Interviewer: What is the target?

Designer: An animal protein annotated as anaphase-promoting complex subunit 4, WD40 domain-containing; our sequence may cover just one domain. Its site is a series of beta strands and loops, offering backbone edges and hydrophobic side chains. All structures and binding effects here are computed, not measured.

Interviewer: The target sequence is: MTERFEKTAKMKLVDNVVKSFKVAKIFRQNTNKINCIDFSPDGMNIVSSSEDDQIVIYDCEKGCQVRTINSKKYGVELILFTHAKNTAIHSSTKIDDTIRYLSLHDNKYIRYFPGHTKKVVTLSMAPTDDLFLSGSMDKSLRLWDIRSPNCHGLMHLSGRPVAAFDPEGLIFAAGINSEVIKLKGM

The starting design, a 69-residue minibinder, is: MDDDEIEIRIRQDGDKVRVSAYRGNELLAEITLPSDARLIKFHAVGNVLRLAAQSADTITLAAFRFSKS

This is the structural model for those sequences.
């Protein structure tokens, strides 16, 4: 990676006393590049995806892996926890470009979200409801409801999409080739 | 603006990535990550802020714990 970045994030804490910065824990579970990581909504777990077609779940408190799921049939690149317990959506790298909804508890697919015809390059879960955004090299951005296999919204873009929800989930921003078009601010 | 706000700053520093927590201008804590660290994510619950970063085939997990008094 040759790019430099500087980033500031702000958060509020009720208490303002004595801090500790705990030792980093290093997980080396995969043999190939890790494609994506995400925290569970409660912050207690991490899910990861790798080029070896593995999905791995880690326990953040215990500092250990707790589950490995192989997606040899469909592959995996992008992966996010949903708001529902022990479930995730992920992009696929094999067979087609369908986004798939997976139960991490029993390794069964709950629903498929077909529509994209090229690699999905962005995936974002709405902060408060069961909607998610996907952007693909097919020059489209799709809005989905996780409870339905049908796309709720479709936007055609002229280039590589980047999209994210605002913190309240009222609007989203879509970018094209490193430019962001902000639709509505706070 | 509230003075008890914690800022997390992430910067490339030579061949390392530094993640620092500040209150105003006071450095509270800092860790270093490999220079190829990316997909840096945070999650805050209660008095714990967790950081996860991906490099090559590894995931680095760190936690910032802020005490109550």
């Amino acid at each position: 990676m040759t790019e430099r970045f500087e980033k500031t994030a702000k958060m509020k804490l009720v208490d303002n006393v004595v801090k500790s910065f705990k030792v980093a824990k290093i997980f080396r579970q995969n043999t190939n590049k890790i494609n994506c990581i995400d925290f569970s909504p409660d912050g207690m777990n991490i899910v990861s995806s790798s080029e070896d077609d593995q999905i791995v779940i880690y326990d953040c408190e215990k500092g250990c892996q707790v589950r490995t799921i192989n997606s040899k049939k469909y592959g995996v690149e992008l992966i996010l926890f949903t708001h529902a317990k022990n479930t995730a959506i992920h992009s696929s790298t094999k067979i087609d470009d369908t986004i798939r909804y997976l139960s991490l508890h029993d390794n069964k697919y709950i629903r498929y979200f077909p529509g994209h015809t090229k690699k999905v390059v962005t995936l974002s879960m709405a902060p408060t409801d069961d909607l998610f955004l996907s952007g693909s090299m097919d020059k489209s951005l799709r809005l989905w409801d996780i409870r339905s296999p049908n796309c709720h919204g479709l936007m055609h873009l002229s280039g590589r999409p980047v999209a994210a929800f605002d913190p309240e989930g009222l609007i989203f921003a879509a970018g094209i080739n490193s430019e962001v078009i902000k639709l509505k601010g706070m | 603006m509230d003075d008890d706000e914690i800022e997390i700053r992430i910067r490339q520093d030579g061949d390392k990535v530094r993640v620092s927590a500040y209150r105003g201008n006071e450095l509270l804590a800092e860790i270093t990550l490999p220079s190829d660290a990316r997909l840096i994510k945070f999650h805050a619950v209660g008095n714990v802020l967790r950081l996860a970063a991906q490099s090559a085939d590894t995931i680095t997990l760190a936690a910032f714990r802020f005490s109550k008094s």

How do they meet?

Designer: The binder's first strand pairs with the target's Lys7 to Met11, and its sixth with Val18 to Phe27. Its fourth and fifth strands cover the target's Ile34, Ile37 and Phe39.

Interviewer: Take the binder mutations Val19 to Leu and Arg50 to Phe, in strands two and five.

Designer: Predicted binding is essentially unchanged. Leu19 makes no lasting contact. Phe50 lies against the target's Phe39 and Cys60, as arginine does, but loses the salt bridge to Glu61, which suggests that packing may suffice here. The starting design remains the current lead.

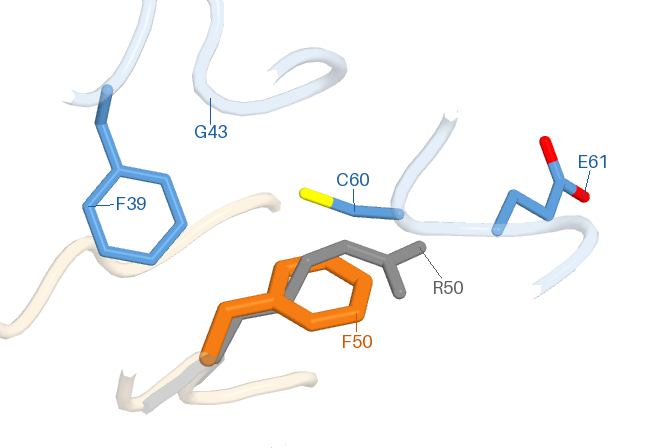
Arg50 to Phe near target Phe39, Cys60 and Glu61, with the old side chain gray, the new orange and target residues blue. Each close-up shows one of several predicted models, with close polar atoms joined by dashes; the discussion ignores those that don't recur across predictions.

Interviewer: What about Asp2 to Tyr, near the N-terminus, with Ile6 to Leu in strand one?

Designer: The modelled interface is about as good as before. Neither residue at position 2 holds the target. Leu6, similarly hydrophobic, keeps isoleucine's backbone hydrogen bond to target Met11 and its contact with Leu13.

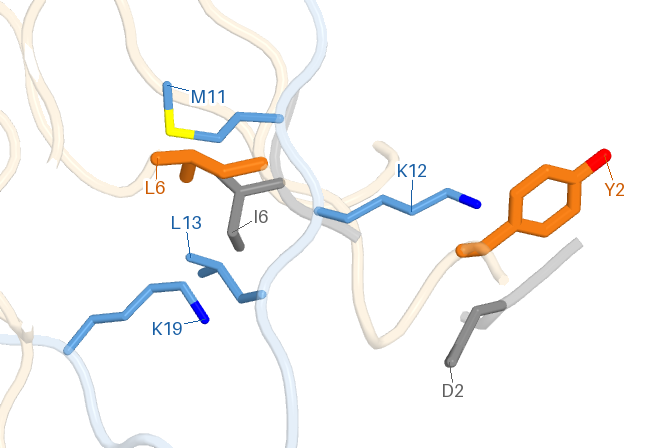
Ile6 to Leu and Asp2 to Tyr, with target Met11, Lys12 and Leu13.

Interviewer: And Asp36 to Val in a loop, with Ala63 to Trp in strand six?

Designer: This mutant is level by the score. Position 36 stays off the interface. The bulky Trp63 reaches target Ala24 but gives up a backbone bond to Lys22, possibly an even trade.

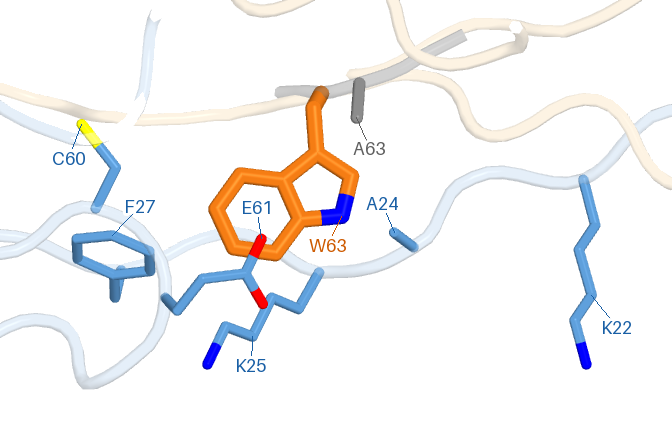
Ala63 to Trp beside target Lys22, Ala24 and Lys25.

Interviewer: How about Ile8 to Leu and Ser67 to Arg, in strands one and six?

Designer: Affinity is expected to stay much the same. Both positions lose backbone bonds, to target Ala9 and Val18 respectively, and retain only glancing contacts. The contacts don't explain why that costs so little.

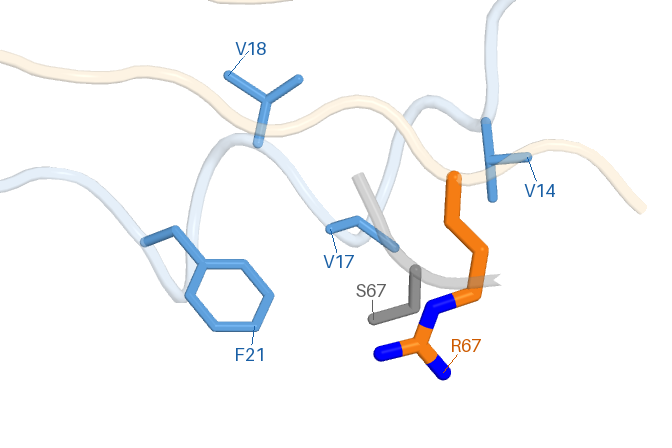
Ser67 to Arg near target Val14, Val17 and Val18.

Interviewer: Suppose Val19 goes to Trp, and Arg65 to Asn in strand six.

Designer: Predicted binding hardly moves. Trp19 finds no stable partner, and Asn65 loses the backbone bond to target Ser20. New packing of the binder's Leu28 and Phe66 against target Val18 may compensate.

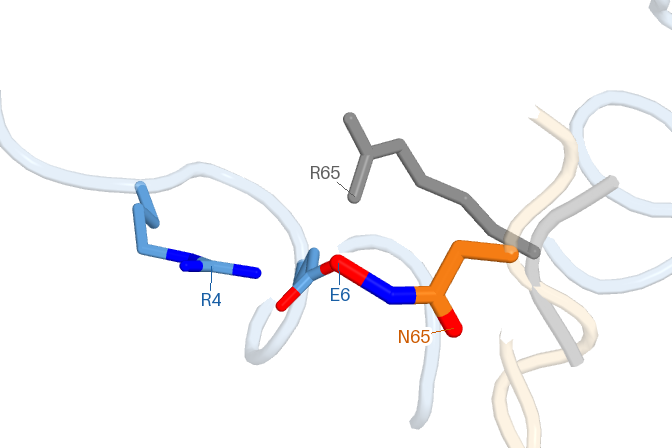
Arg65 to Asn with target Arg4 and Glu6, the old binder overlaid on the new pose.

Interviewer: What comes of Asp4 to Asn, just before strand one, with Leu51 to Val in strand five?

Designer: The modelled interface improves greatly, and this becomes the current lead. Asp4 only brushes the target, whereas Asn4 bonds to the backbone of Leu13 and rests against Leu13 and Asn16. The binder's Asn47 also engages target Leu13 and Val14. Position 51 grazes target Phe39 either way. Removing a charge may help the binder settle against this loop, though neither mutation appears alone.

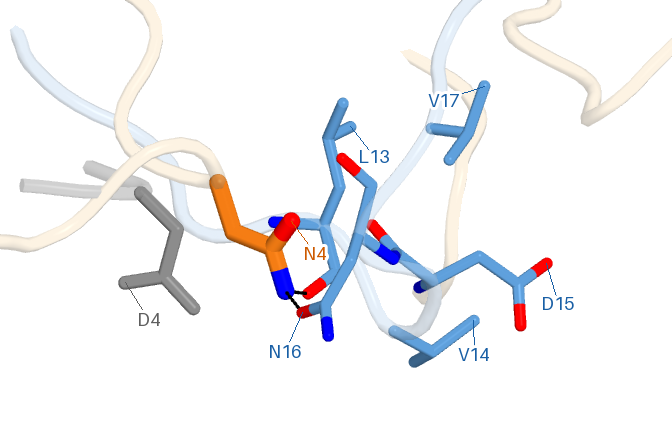
Asp4 to Asn beside the target loop from Leu13 to Val17.

Interviewer: On that lead, what do Glu7 to Ser and Ile8 to Glu do in strand one?

Designer: They leave predicted binding about the same, so the lead stays. Ser7 lets go of target Thr8. Glu8 exchanges backbone pairing and packing with target Ala9 for a salt bridge to Lys7, which may offset those losses.

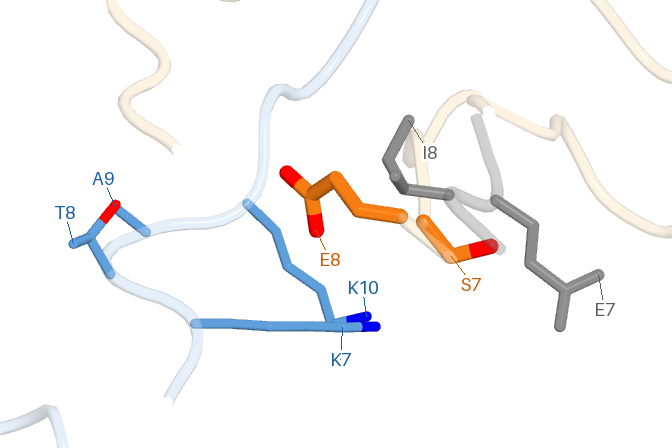
Glu7 to Ser and Ile8 to Glu opposite target Lys7 to Lys10.

Interviewer: And Glu5 to Gly with Ile10 to Leu, in the same strand?

Designer: The modelled interface deteriorates sharply. Gly5 loses the salt bridge and packing with target Lys10, Leu10 loses the backbone bond to Lys7, and the binder's Asn4 unpairs from Leu13. Glycine and leucine favor strands less than branched isoleucine does, so this edge may be loosening, though I can't apportion the blame.

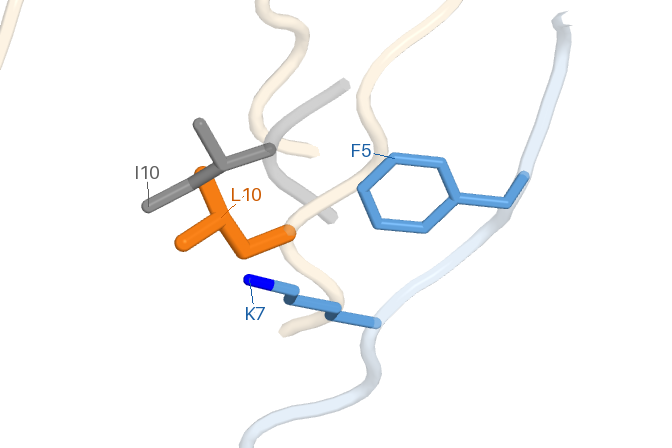
Ile10 to Leu near target Phe5 and Lys7.

Interviewer: What about Glu7 to Leu, with Ala52 to Leu in strand five?

Designer: That pair is predicted to weaken binding. Leu7 only skims target Thr8. Leu52 extends alanine's contact with target Phe39 to Ile37 and Ile46, without net benefit. Since the mutant with Ser7 holds level, crowding at position 52 is plausible but unproven.

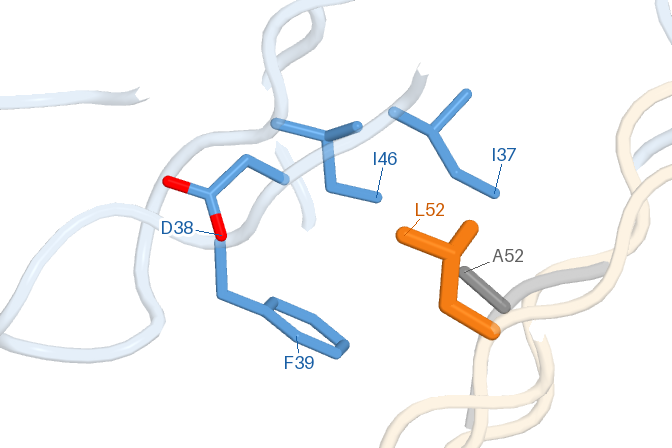
Ala52 to Leu among target Ile37, Phe39 and Ile46.

Interviewer: How does Leu28 to Gln fare, in strand three?

Designer: It is inferior by the score. Neither side chain contacts the target consistently, but the binder's Ser67 loses its backbone bond to target Lys19. The effect seems indirect; leucine may help support the binder's own fold.

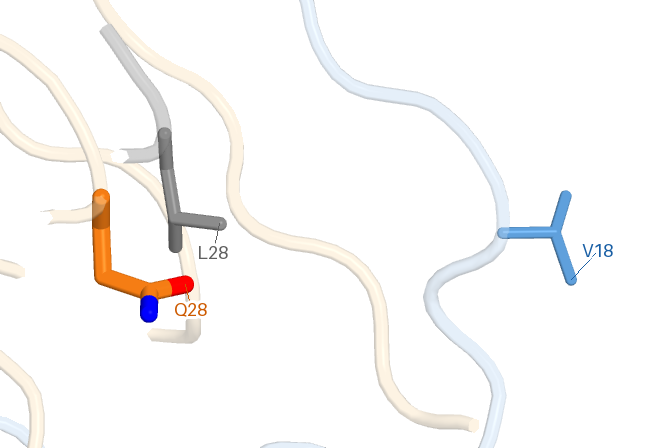
Leu28 to Gln near target Val18.

Interviewer: And Asn47 to Gly, in the loop before strand five?

Designer: Predicted binding is reduced. Asn47 nestles against target Leu13 and Val14 and hydrogen-bonds to the Val14 backbone. Glycine has no side chain to do either, so this lone mutation suggests the amide is a useful anchor.

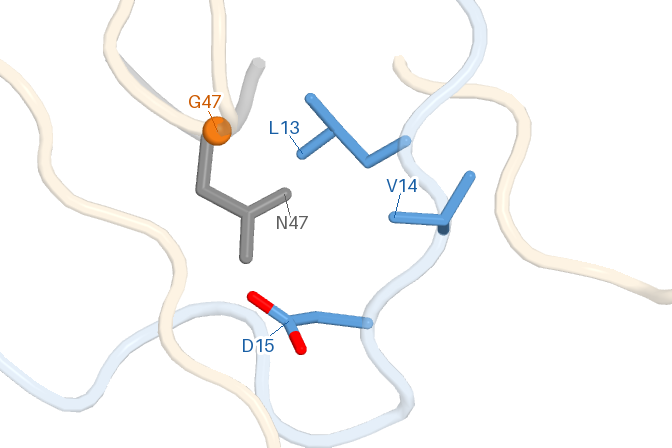
Asn47 to Gly beside target Leu13, Val14 and Asp15.

Interviewer: Consider Gly14 to Glu in a loop, with Ala29 to Trp in strand three.

Designer: This is expected to reduce affinity. Neither position holds the target, before or after, yet the binder's Ile8, Ile10 and Asn47 all lose packing. The larger residues may distort the binder, but the contacts give no direct cause.

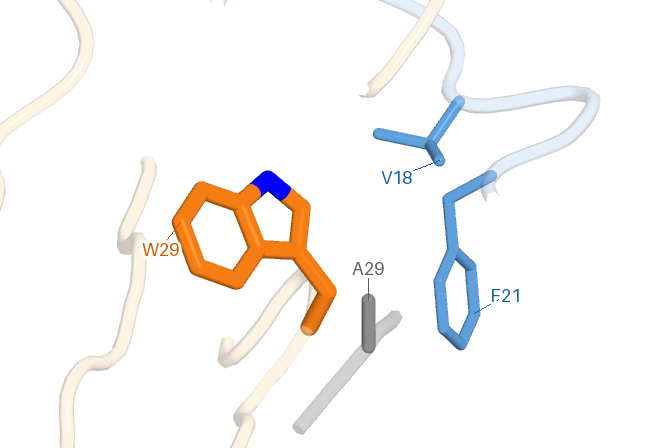
Ala29 to Trp near target Val18 and Phe21.

Interviewer: What happens with Asn4 to Ser, plus Phe66 to Tyr in strand six?

Designer: The modelled interface deteriorates. Tyr66 keeps its contact with target Leu13 and adds Asp15, but the shorter Ser4 loses the hydrogen bonds to Leu13, and the binder's Glu5 loses its salt bridge. That fits a role for Asn4 in securing strand one, although tyrosine could contribute.

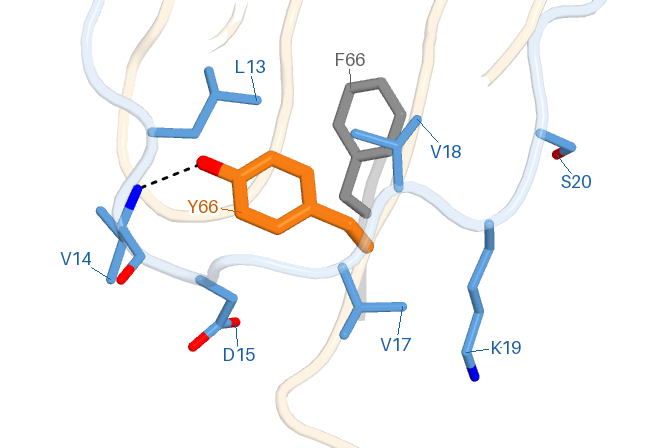
Phe66 to Tyr near target Leu13, Asp15 and Val17.

Interviewer: And Ser69 to Asn, at the C-terminus?

Designer: The mutation is predicted to weaken binding. Serine lightly touches target Lys19, while asparagine leans on Val18. Elsewhere, the binder's Ile10 and Asn47 lose packing against target Lys7 and Leu13, so a shift in pose may outweigh the local gain.

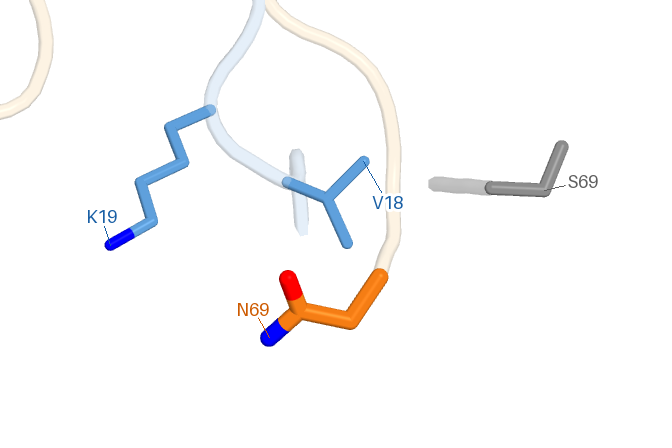
Ser69 to Asn near target Val18 and Lys19, the old binder overlaid on the new pose.

Interviewer: What of Ile10 to Ala and Ala63 to Thr, in strands one and six?

Designer: The mutant is superior by the score and becomes the current lead. Ala10 sheds side-chain contact with target Lys7 but, unlike Leu10, keeps the backbone bond. The binder's Val17 and Ile40 now reach target Phe5, perhaps because alanine leaves room. Thr63 makes only slight contact, but threonine suits strands and may share the credit.

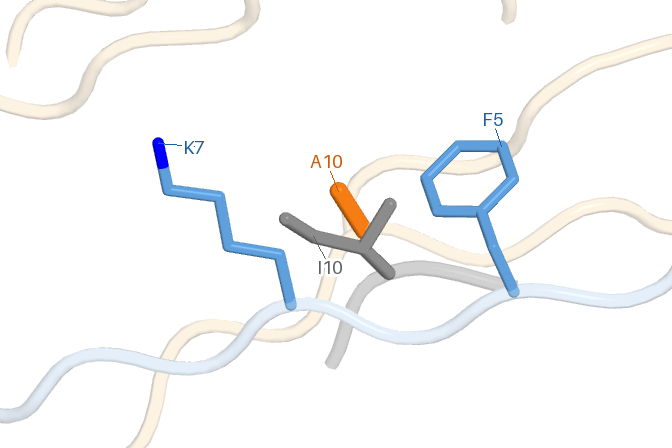
Ile10 to Ala beside target Phe5 and Lys7.

Interviewer: How about Leu39 to Asn, in the loop before strand four?

Designer: It is expected to enhance affinity, and we carry it forward. Both residues sit loosely against target Asn35 to Ile37, but the binder's Gln54 gains a bond to the Asn35 backbone and contact with Cys36. A polar residue probably suits this stretch of exposed backbone better than leucine.

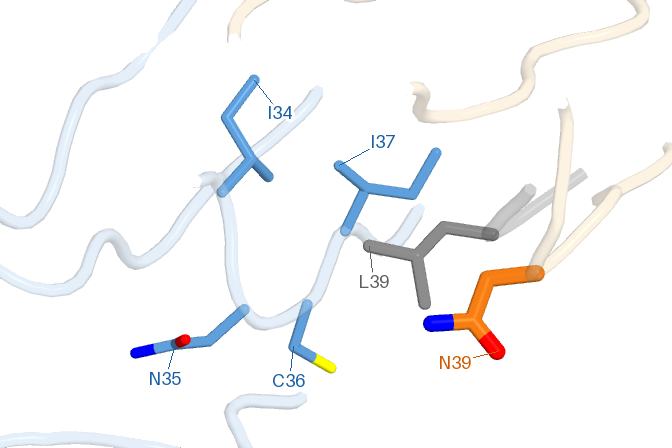
Leu39 to Asn alongside target Ile34 to Ile37.

Interviewer: And Gln54 to Ala in strand five, with Asp57 to Asn in the following loop?

Designer: Predicted binding is improved, making this the current lead. Ala54 gives up glutamine's hydrogen bonds but still touches target Ile34, while the binder's Asn39 now bonds to Asn35 and packs against Ile37. Asn57 trades backbone pairing with target Gln29 for a bond to the Asn30 backbone and contact with Asn32. Alanine may make room for Asn39, and asparagine can donate hydrogen bonds where aspartate cannot; their contributions aren't separable.

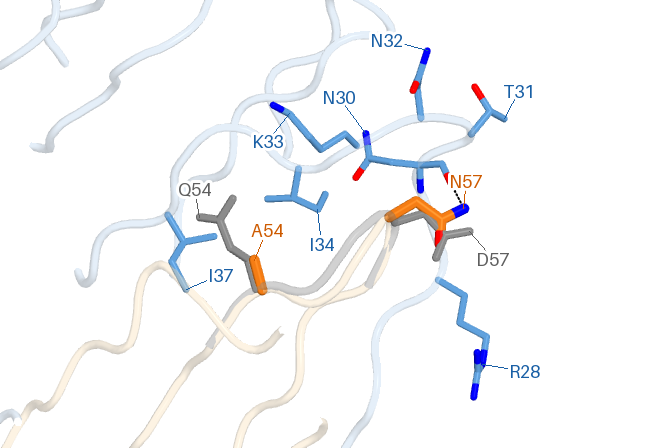
Gln54 to Ala and Asp57 to Asn near target Asn30, Asn32, Ile34 and Ile37.

Interviewer: Which design is best overall?

Designer: That last one, carrying Asn4, Ala10, Asn39, Val51, Ala54, Asn57 and Thr63. Its modelled interface is confidently predicted and far superior to the starting one. Its sequence is: MDDNEIEIRARQDGDKVRVSAYRGNELLAEITLPSDARNIKFHAVGNVLRVAAASANTITLATFRFSKS

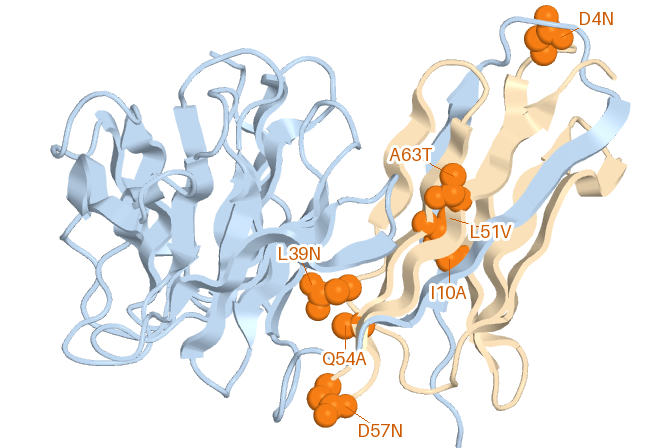
The final complex, with the target pale blue, the binder pale orange and mutated side chains as orange spheres.

Interviewer: So what does this target want from a binder?

Designer: The predictions favor backbone pairing along two edges: binder positions 4 to 12 against target Phe5 to Leu13, and positions 59 to 67 against Val18 to Phe27. Hydrophobic side chains fill in, with binder Ile6, Leu49 and Phe66 on target Met11, and Ile59 and Leu61 around Phe27 and Phe39, though most of these are never varied.

They also favor neutral amides where the target's loops expose backbone. The evidence is clearest for binder Asn39 and Asn47, while Asn4 and Asn57 come from paired mutations. Small residues appear to suit positions 10, 52 and 54, and Glu5 complements target Lys10. Keep binder Leu28 and Ser69, avoid glycine at 47 and probably at 5, and be wary of added bulk: extra local contacts can coincide with weaker predicted binding.